# A nanobody against an AhpD family protein

The surface this nanobody covers is mostly helical, with a few connecting loops, and mixes charged side chains with hydrophobic patches. It belongs to an alkylhydroperoxidase AhpD family core domain protein from Desulfitobacteriaceae.

Target sequence: MPNVELLSEDSVSPEVQEIFAQLKEKHGEIPAPFRAMAHHPKYLKLVLNKMETVMGSDVLDLPTKLAIAFAVSTLNKCDFCISMYAKQLHGVGFTEQQLIEILAVIDFVTAMNHFNNGMLVKPE

Starting nanobody: EVQLQASGGGLVQAGGSLRLSCAASRSVIRDSLNGWYRQAPGKQRELVASIWGRGKTFYPDSVKGRFAISRDNAENTVYLQMNSLKPEDTAVYYCNTLTYAGAEFWGQGTQVTVSS

Here is the predicted structure of the unmutated complex.
Amino acid sequence: MPNVELLSEDSVSPEVQEIFAQLKEKHGEIPAPFRAMAHHPKYLKLVLNKMETVMGSDVLDLPTKLAIAFAVSTLNKCDFCISMYAKQLHGVGFTEQQLIEILAVIDFVTAMNHFNNGMLVKPE
Amino acid sequence: EVQLQASGGGLVQAGGSLRLSCAASRSVIRDSLNGWYRQAPGKQRELVASIWGRGKTFYPDSVKGRFAISRDNAENTVYLQMNSLKPEDTAVYYCNTLTYAGAEFWGQGTQVTVSS
């Protein structure tokens, strides 16, 4: 169960209702994280601006951003985000073998991190 | 409620062309990951084209050079131009939209049949 109510259109201020209407127009729904953030409208606006800037930018190509987002989500153990980014990776052409290779890289690097931390190996 | 409506399928002779359309009832196409998938009987659904950003695209080798995806944000529509069609392109074609916030929408399939 979420720690705060996931607010709906009929339980928010007119300002947030307009934000929710725009989210429905662009995304077809009001995603659950934004329904939670709606308890703090100023923060919701900041997050929405950040999302559009980061995910809508072409400075780094989308497949690269998705691989980074998937790796971060895996290490932070966010099931919602892991599932979302895996679907988008498939959508930009990643094969099942390539998805496994992303996990293989995560696993190998994580193991080396554990080794270096455990042995206190430092760069020279 | 968001609806994606795929159309433009039909029967075509090998070597021929078809143009599929996917119209959205809302502005979900803009700034999203839009794709076309196909599924032949007894096979898994496979991606055949996707478009994102300012028009960056992906095509698997099986259709690269023959298929072209495009998008019209003003009409909320995604297109798939299919040229040099082969019998192995016979399938039900589905359009899909993935928004950056994690929403996913599928169109109804449209049948494409390529006769030899």

All structures and mutational effects here are computed, not measured. Numbering runs sequentially along each chain, without an antibody scheme. Mutations are always in the nanobody, and each design is built on and compared with the reference, the best sequence so far.

## Contacts across the three CDRs

Design 1, Arg30Phe + Trp52Ala + Tyr100Arg + Ala101Gly, is predicted to be deleterious. In CDR2, Trp52 covers target Leu62, Pro63 and Val92, whereas alanine only grazes Leu62. In CDR3, Arg100 keeps target Met55 but drops Leu62, and Gly101 loosens the contact with target His27 and Pro31. Phe30 finds no steady partner. Lost hydrophobic packing is a plausible cause.

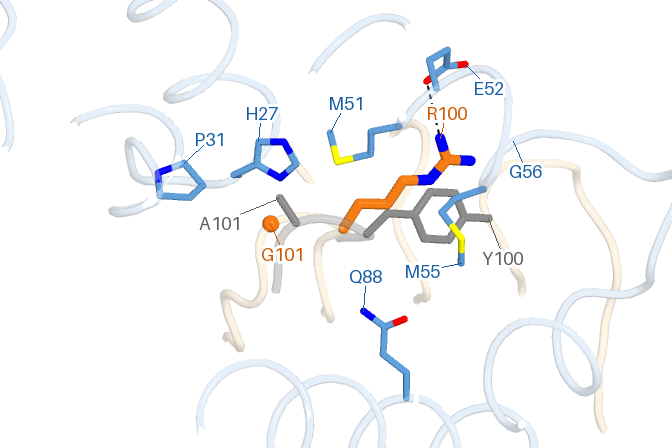
Tyr100Arg + Ala101Gly near target His27, Pro31 and Met55, with old side chains gray, new ones orange and target residues blue. These views use one predicted model apiece and draw its polar contacts as dashes; the text counts only contacts that most of the models share.

With Arg26Lys + Leu33Phe, both in CDR1, the modelled interface in design 2 deteriorates. Lys26 lacks arginine's salt bridge to target Glu25. Phe33 reaches target Leu62 and Leu66 but gives up Gly91, as does framework Leu47, so the ring may disturb the fit there.

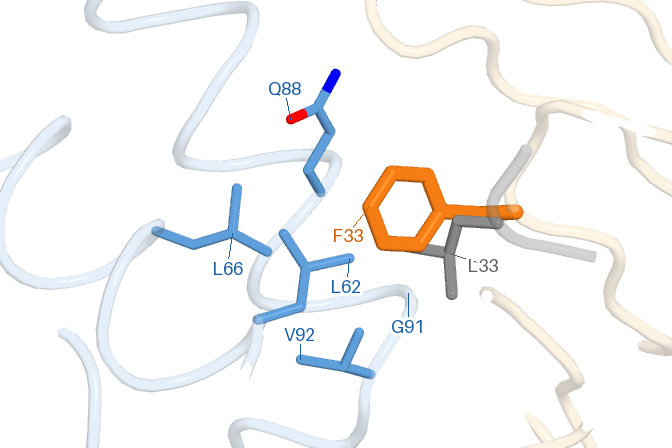
Leu33Phe among target Leu62, Leu66, Gln88, Gly91 and Val92.

Design 3 combines Ser27Asn + Ser50Thr and is predicted to be strongly deleterious. Asn27 keeps only part of serine's hydrogen bonding to target Glu25. Thr50 retains the bond to the backbone of target Gly91 and adds packing there. These modest shifts do not readily explain so large a drop.

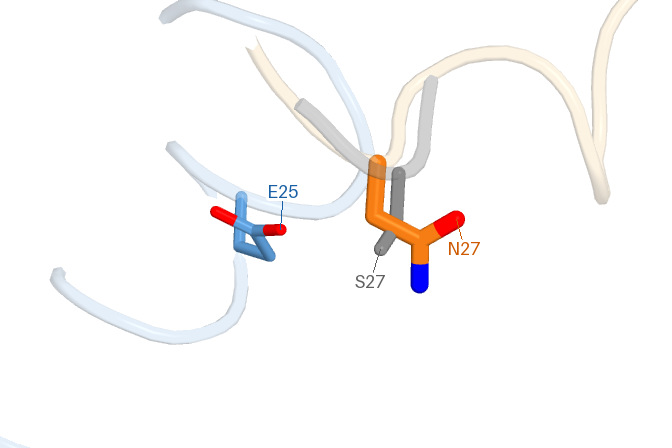
Ser27Asn beside target Glu25.

## CDR3 and its neighbors

In design 4, Tyr100Arg + Ala103Gly, the modelled interface improves. Arg100 trades tyrosine's contact with target Leu62 for a salt bridge to Glu52, while still lying against Met55. Arginine suits this spot, with a long aliphatic stem for the methionine and a positive tip for the acid. Gly103 replaces packing on target Glu29 with a hydrogen bond from its own backbone. Either change could be responsible, and both enter the reference.

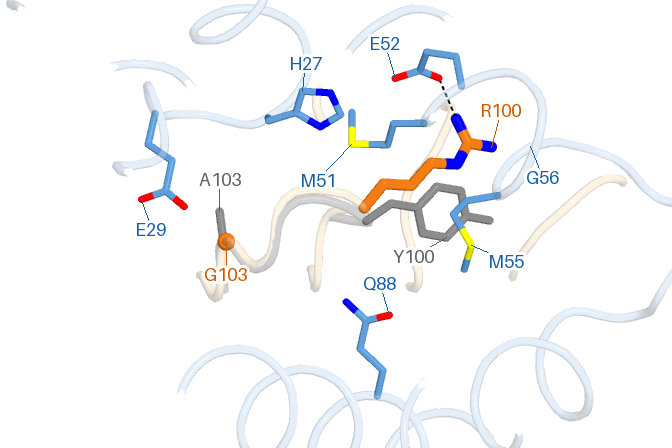
Tyr100Arg + Ala103Gly near target Glu29, Glu52 and Met55.

Arg54Gly + Gly103Val, design 5, is predicted to be neutral, so the reference stays. Arg54 in CDR2 only brushes target Asp58, leaving little to lose. Val103 packs against target Glu29 in place of the backbone bond, suggesting that this bond is not essential.

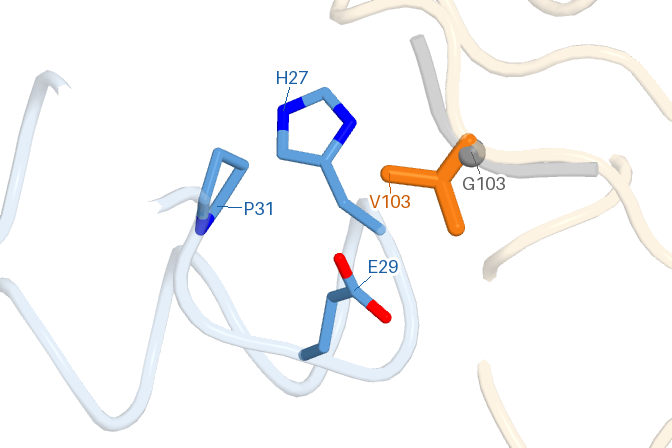
Gly103Val near target His27, Glu29 and Pro31.

Design 6 carries Leu98Pro + Arg100Lys + Ala101Trp + Gly102Glu, and the modelled interface deteriorates sharply. Lys100 loses target Glu52 and Met55 despite keeping the charge. Trp101 leaves target His27 for Glu29, Phe80 and Met84, Pro98 adds target Gly91, and Glu102 has no steady contact. The whole nanobody shifts, perhaps because the loop cannot accommodate both proline and a bulky ring.

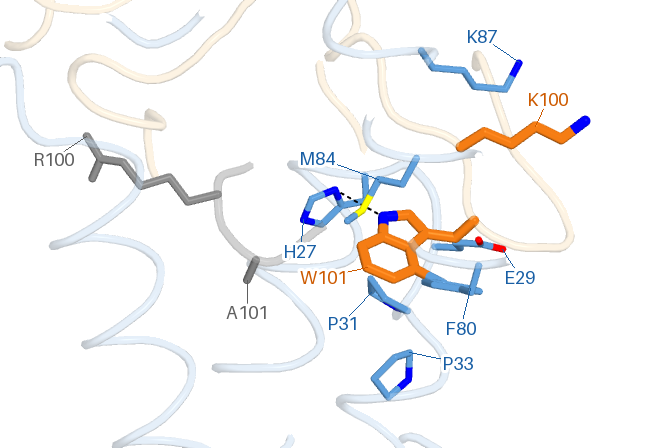
Ala101Trp + Arg100Lys near target Glu29, Phe80, Met84 and Lys87, with the old binder overlaid on the new pose.

For design 7, Arg54Pro + Thr99Gly + Glu104Asp + Phe105Gly, the predicted effect is severely deleterious. Gly99 gives up target His27 and Gln88, the shorter Asp104 loses the salt bridge to target Lys87, and Gly105 hardly reaches target Gly28. Pro54 rests on target Asp58, but the pose moves, probably because CDR3 has shed so much support.

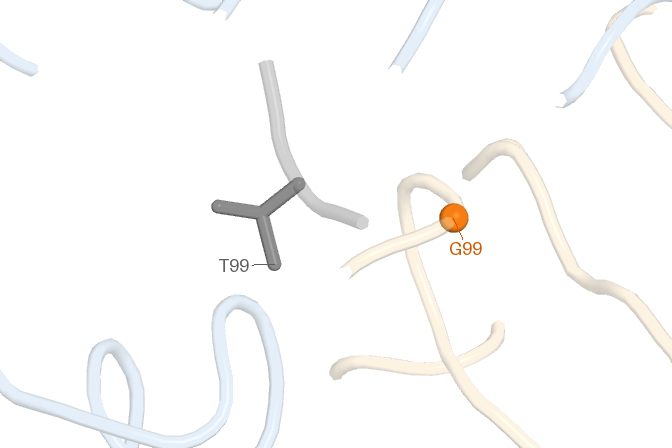
Thr99Gly with the old binder overlaid on the new pose and no target residue close enough to draw.

Design 8, Arg54Glu + Gly102Glu, is predicted to be deleterious. Glu54 puts a negative charge near target Asp58. Glu102 packs against target Phe80 and Met84, a greasy setting for a carboxylate, and neighboring Gly103 loses its bond to target Glu29. Either acid could be costly.

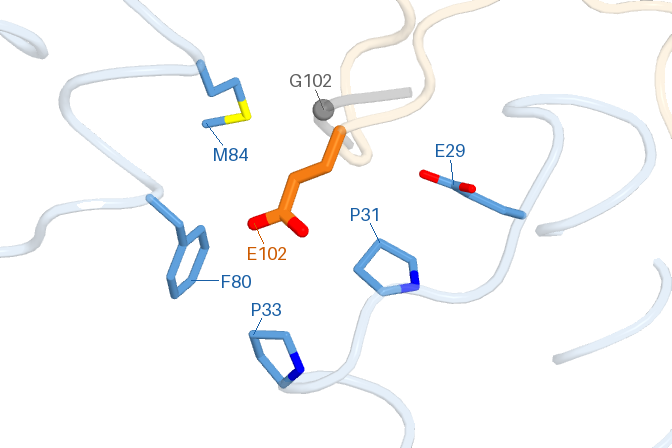
Gly102Glu near target Glu29, Phe80 and Met84.

## Around target Glu25 and His27

With Val28Ser + Trp52Ile in design 9, the modelled interface deteriorates greatly. Position 28 exchanges packing on target His27 for a backbone bond to Glu25, and CDR1 contacts rearrange. Ile52 holds target Leu62 but not Pro63 or Val92. As in design 1, the smaller residue covers less of this hydrophobic patch.

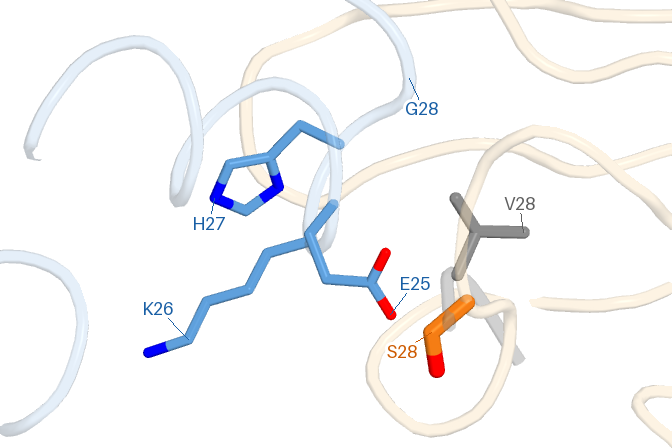
Val28Ser beside target Glu25, Lys26, His27 and Gly28.

Ser27Arg + Thr99Asp, design 10, is predicted to be deleterious. Arg27 keeps the backbone bonds to target Glu25 but loses serine's side-chain bond and forms no salt bridge. Asp99 retains threonine's contacts and adds a hydrogen bond to target His27, while Gly103 releases target Glu29. The contacts offer no clear explanation.

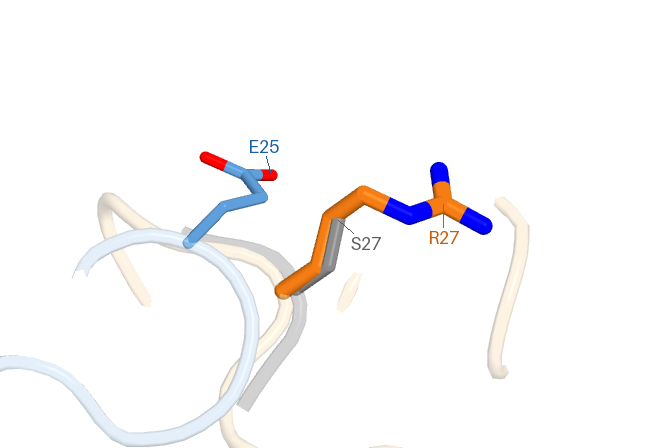
Ser27Arg next to target Glu25.

Design 11 brings Ser27Val + Thr99Ser + Ala101Gly + Gly103Asp, and the modelled interface deteriorates markedly. Val27 keeps less hydrogen bonding to target Glu25, Ser99 loses the backbone bond to target Gln88, and Gly101 drops target His27. Asp103 sits against target Glu29, where repulsion probably adds to the losses.

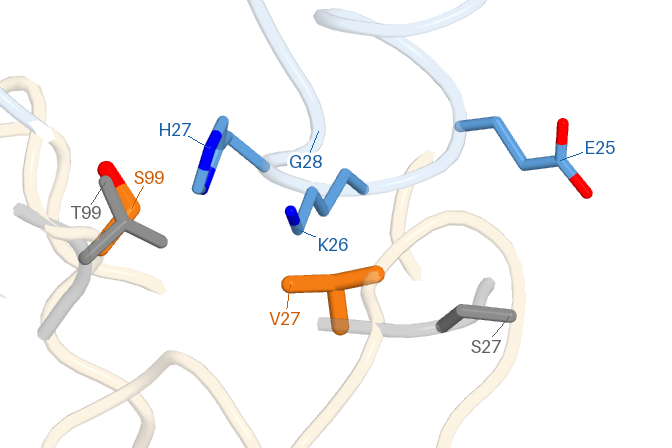
Ser27Val + Thr99Ser near target Glu25 and His27.

## From target Gly91 across to CDR1 and CDR3

Design 12, Ser50Asn + Phe58Leu + Arg100Lys + Gly103Leu, is predicted to be strongly deleterious. No reliable binding pose emerges, so new contacts cannot be read. In the reference, Ser50 bonds to the backbone of target Gly91, Phe58 covers target Val92 and Gly93, and Arg100 and Gly103 engage target Glu52 and Glu29. Disturbing both regions together may be too much.

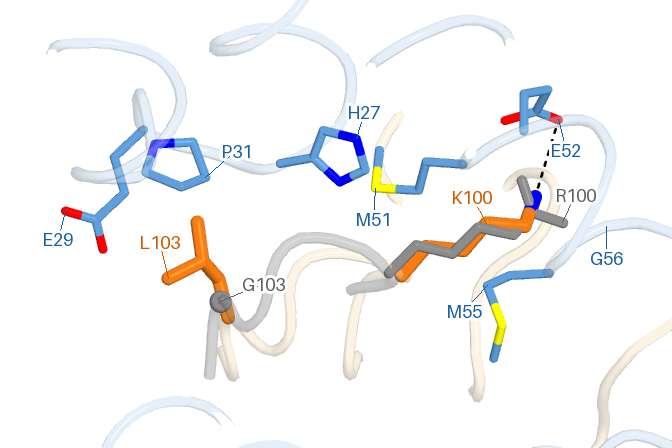
Arg100Lys + Gly103Leu near target Glu29, Glu52 and Met55.

Under Arg26Ile + Ser27Gly + Leu33Phe + Leu98Ala, the modelled interface of design 13 deteriorates severely. The placement is again too uncertain to interpret. The replaced residues had held target Glu25 (Arg26 and Ser27) and Gln88 (Leu33 and Leu98), and no single mutation can be blamed.

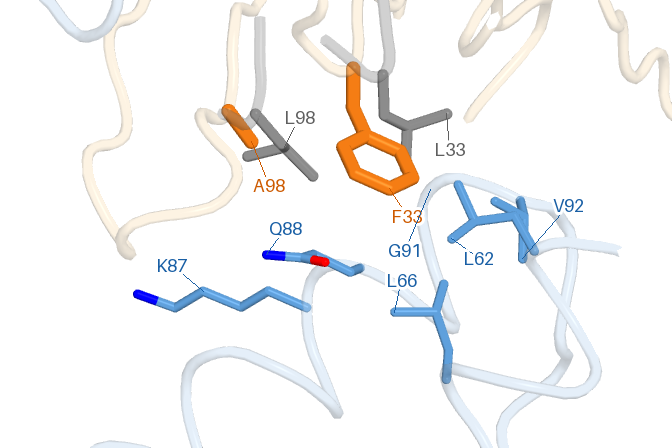
Leu33Phe + Leu98Ala near target Gln88, Gly91 and Val92.

Design 14, Arg26Asn + Leu98Met, is predicted to be neutral and is not kept. Asn26 loses the salt bridge to target Glu25 but escapes the like charge of target Lys24 and bonds to its backbone. Met98 extends the packing from target Gln88 to Lys87. Gains and losses may cancel.

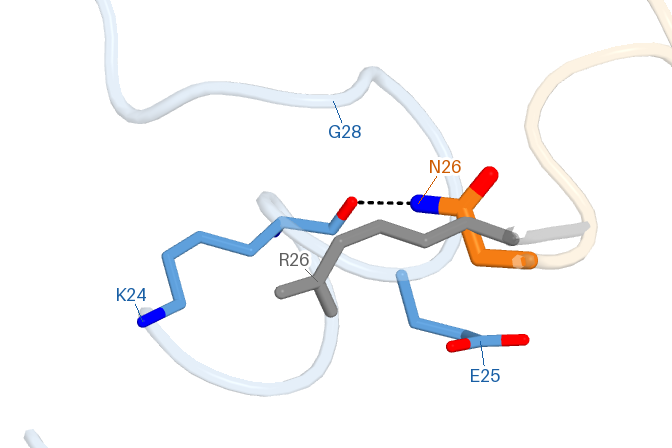
Arg26Asn near target Lys24, Glu25 and Gly28.

Arg26Ser + Ser27Asp leaves the modelled interface of design 15 essentially unchanged, and the reference stands. Ser26 swaps the salt bridge for a bond to the backbone of target Glu25. Asp27 keeps its backbone bonds to that residue despite the like charge. Neither the Arg26 salt bridge nor the Ser27 hydroxyl therefore seems indispensable.

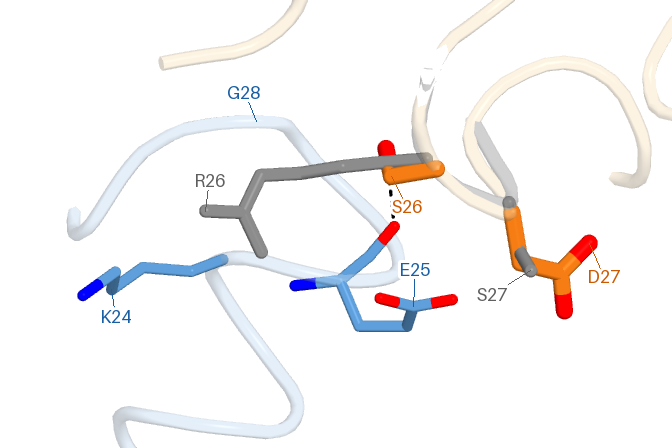
Ser27Asp + Arg26Ser near target Lys24, Glu25 and Gly28.

Design 16, Arg30Lys + Arg54Lys + Leu98Phe + Ala101Pro, is predicted to be beneficial and becomes the reference. Pro101 extends alanine's contact with target His27 to Pro31, Phe34 and Met51, so its compact ring appears to fit this hydrophobic hollow and may stiffen CDR3. Phe98 lies against target Lys87 as well as Gln88, and Arg100 gains packing on target Glu52 and Gly56. Both lysines stay peripheral, which points toward the CDR3 pair without isolating either.

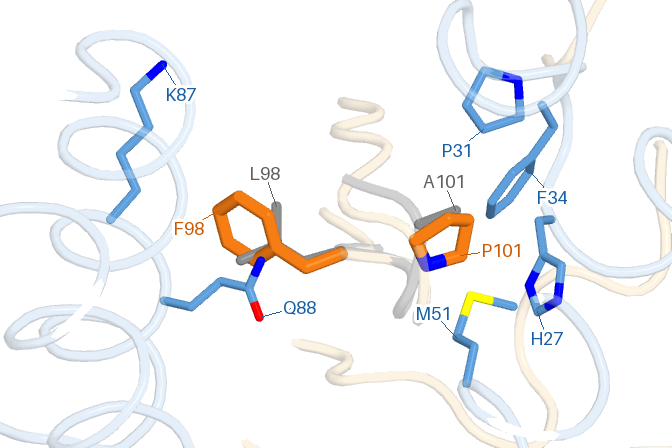
Ala101Pro + Leu98Phe among target His27, Pro31, Phe34, Met51, Lys87 and Gln88.

## The whole interface

Design 16 is the best overall, with a confidently modelled interface that improves greatly on the start. It carries Arg30Lys + Arg54Lys + Leu98Phe + Tyr100Arg + Ala101Pro + Ala103Gly.

Final nanobody: EVQLQASGGGLVQAGGSLRLSCAASRSVIKDSLNGWYRQAPGKQRELVASIWGKGKTFYPDSVKGRFAISRDNAENTVYLQMNSLKPEDTAVYYCNTFTRPGGEFWGQGTQVTVSS

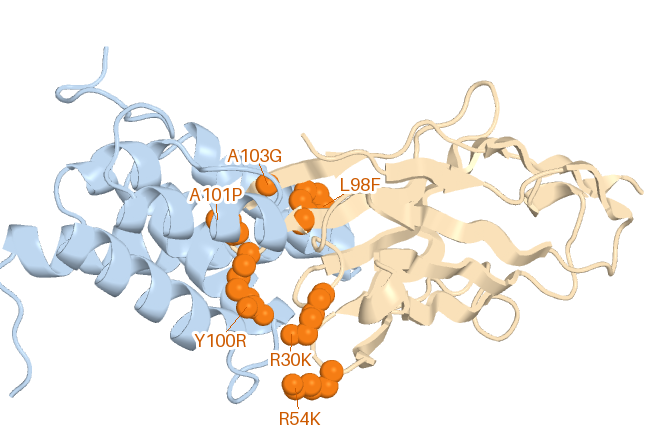
The final complex, with the target pale blue, the nanobody pale orange and side chains that differ from the start as orange spheres.

Every design changes several residues, so individual preferences remain inferences. In CDR3, the predictions favor a large hydrophobic residue at 98 against target Lys87 and Gln88, Thr99 on target His27, Arg100 spanning target Glu52 and Met55, and proline at 101 by target Pro31, Phe34 and Met51. They also favor retaining Glu104 for target Lys87 and Phe105 over target Gly28, with glycine at 102 and a small, uncharged residue at 103.

Around target Leu62, Pro63 and Gly91 to Gly93, they favor keeping Leu33, Ser50, and the aromatic Trp52 and Phe58. CDR1 is best left with its backbone bonds to target Glu25 and with Val28 on target His27. Nanobody position 26 tolerates small polar residues, and 30 and 54 make little contact.

The predictions argue against trimming the aromatics, putting glycine at 99 or 101, substituting lysine at 100, or placing acids beside target Glu29, Asp58 or the Phe80 and Met84 patch.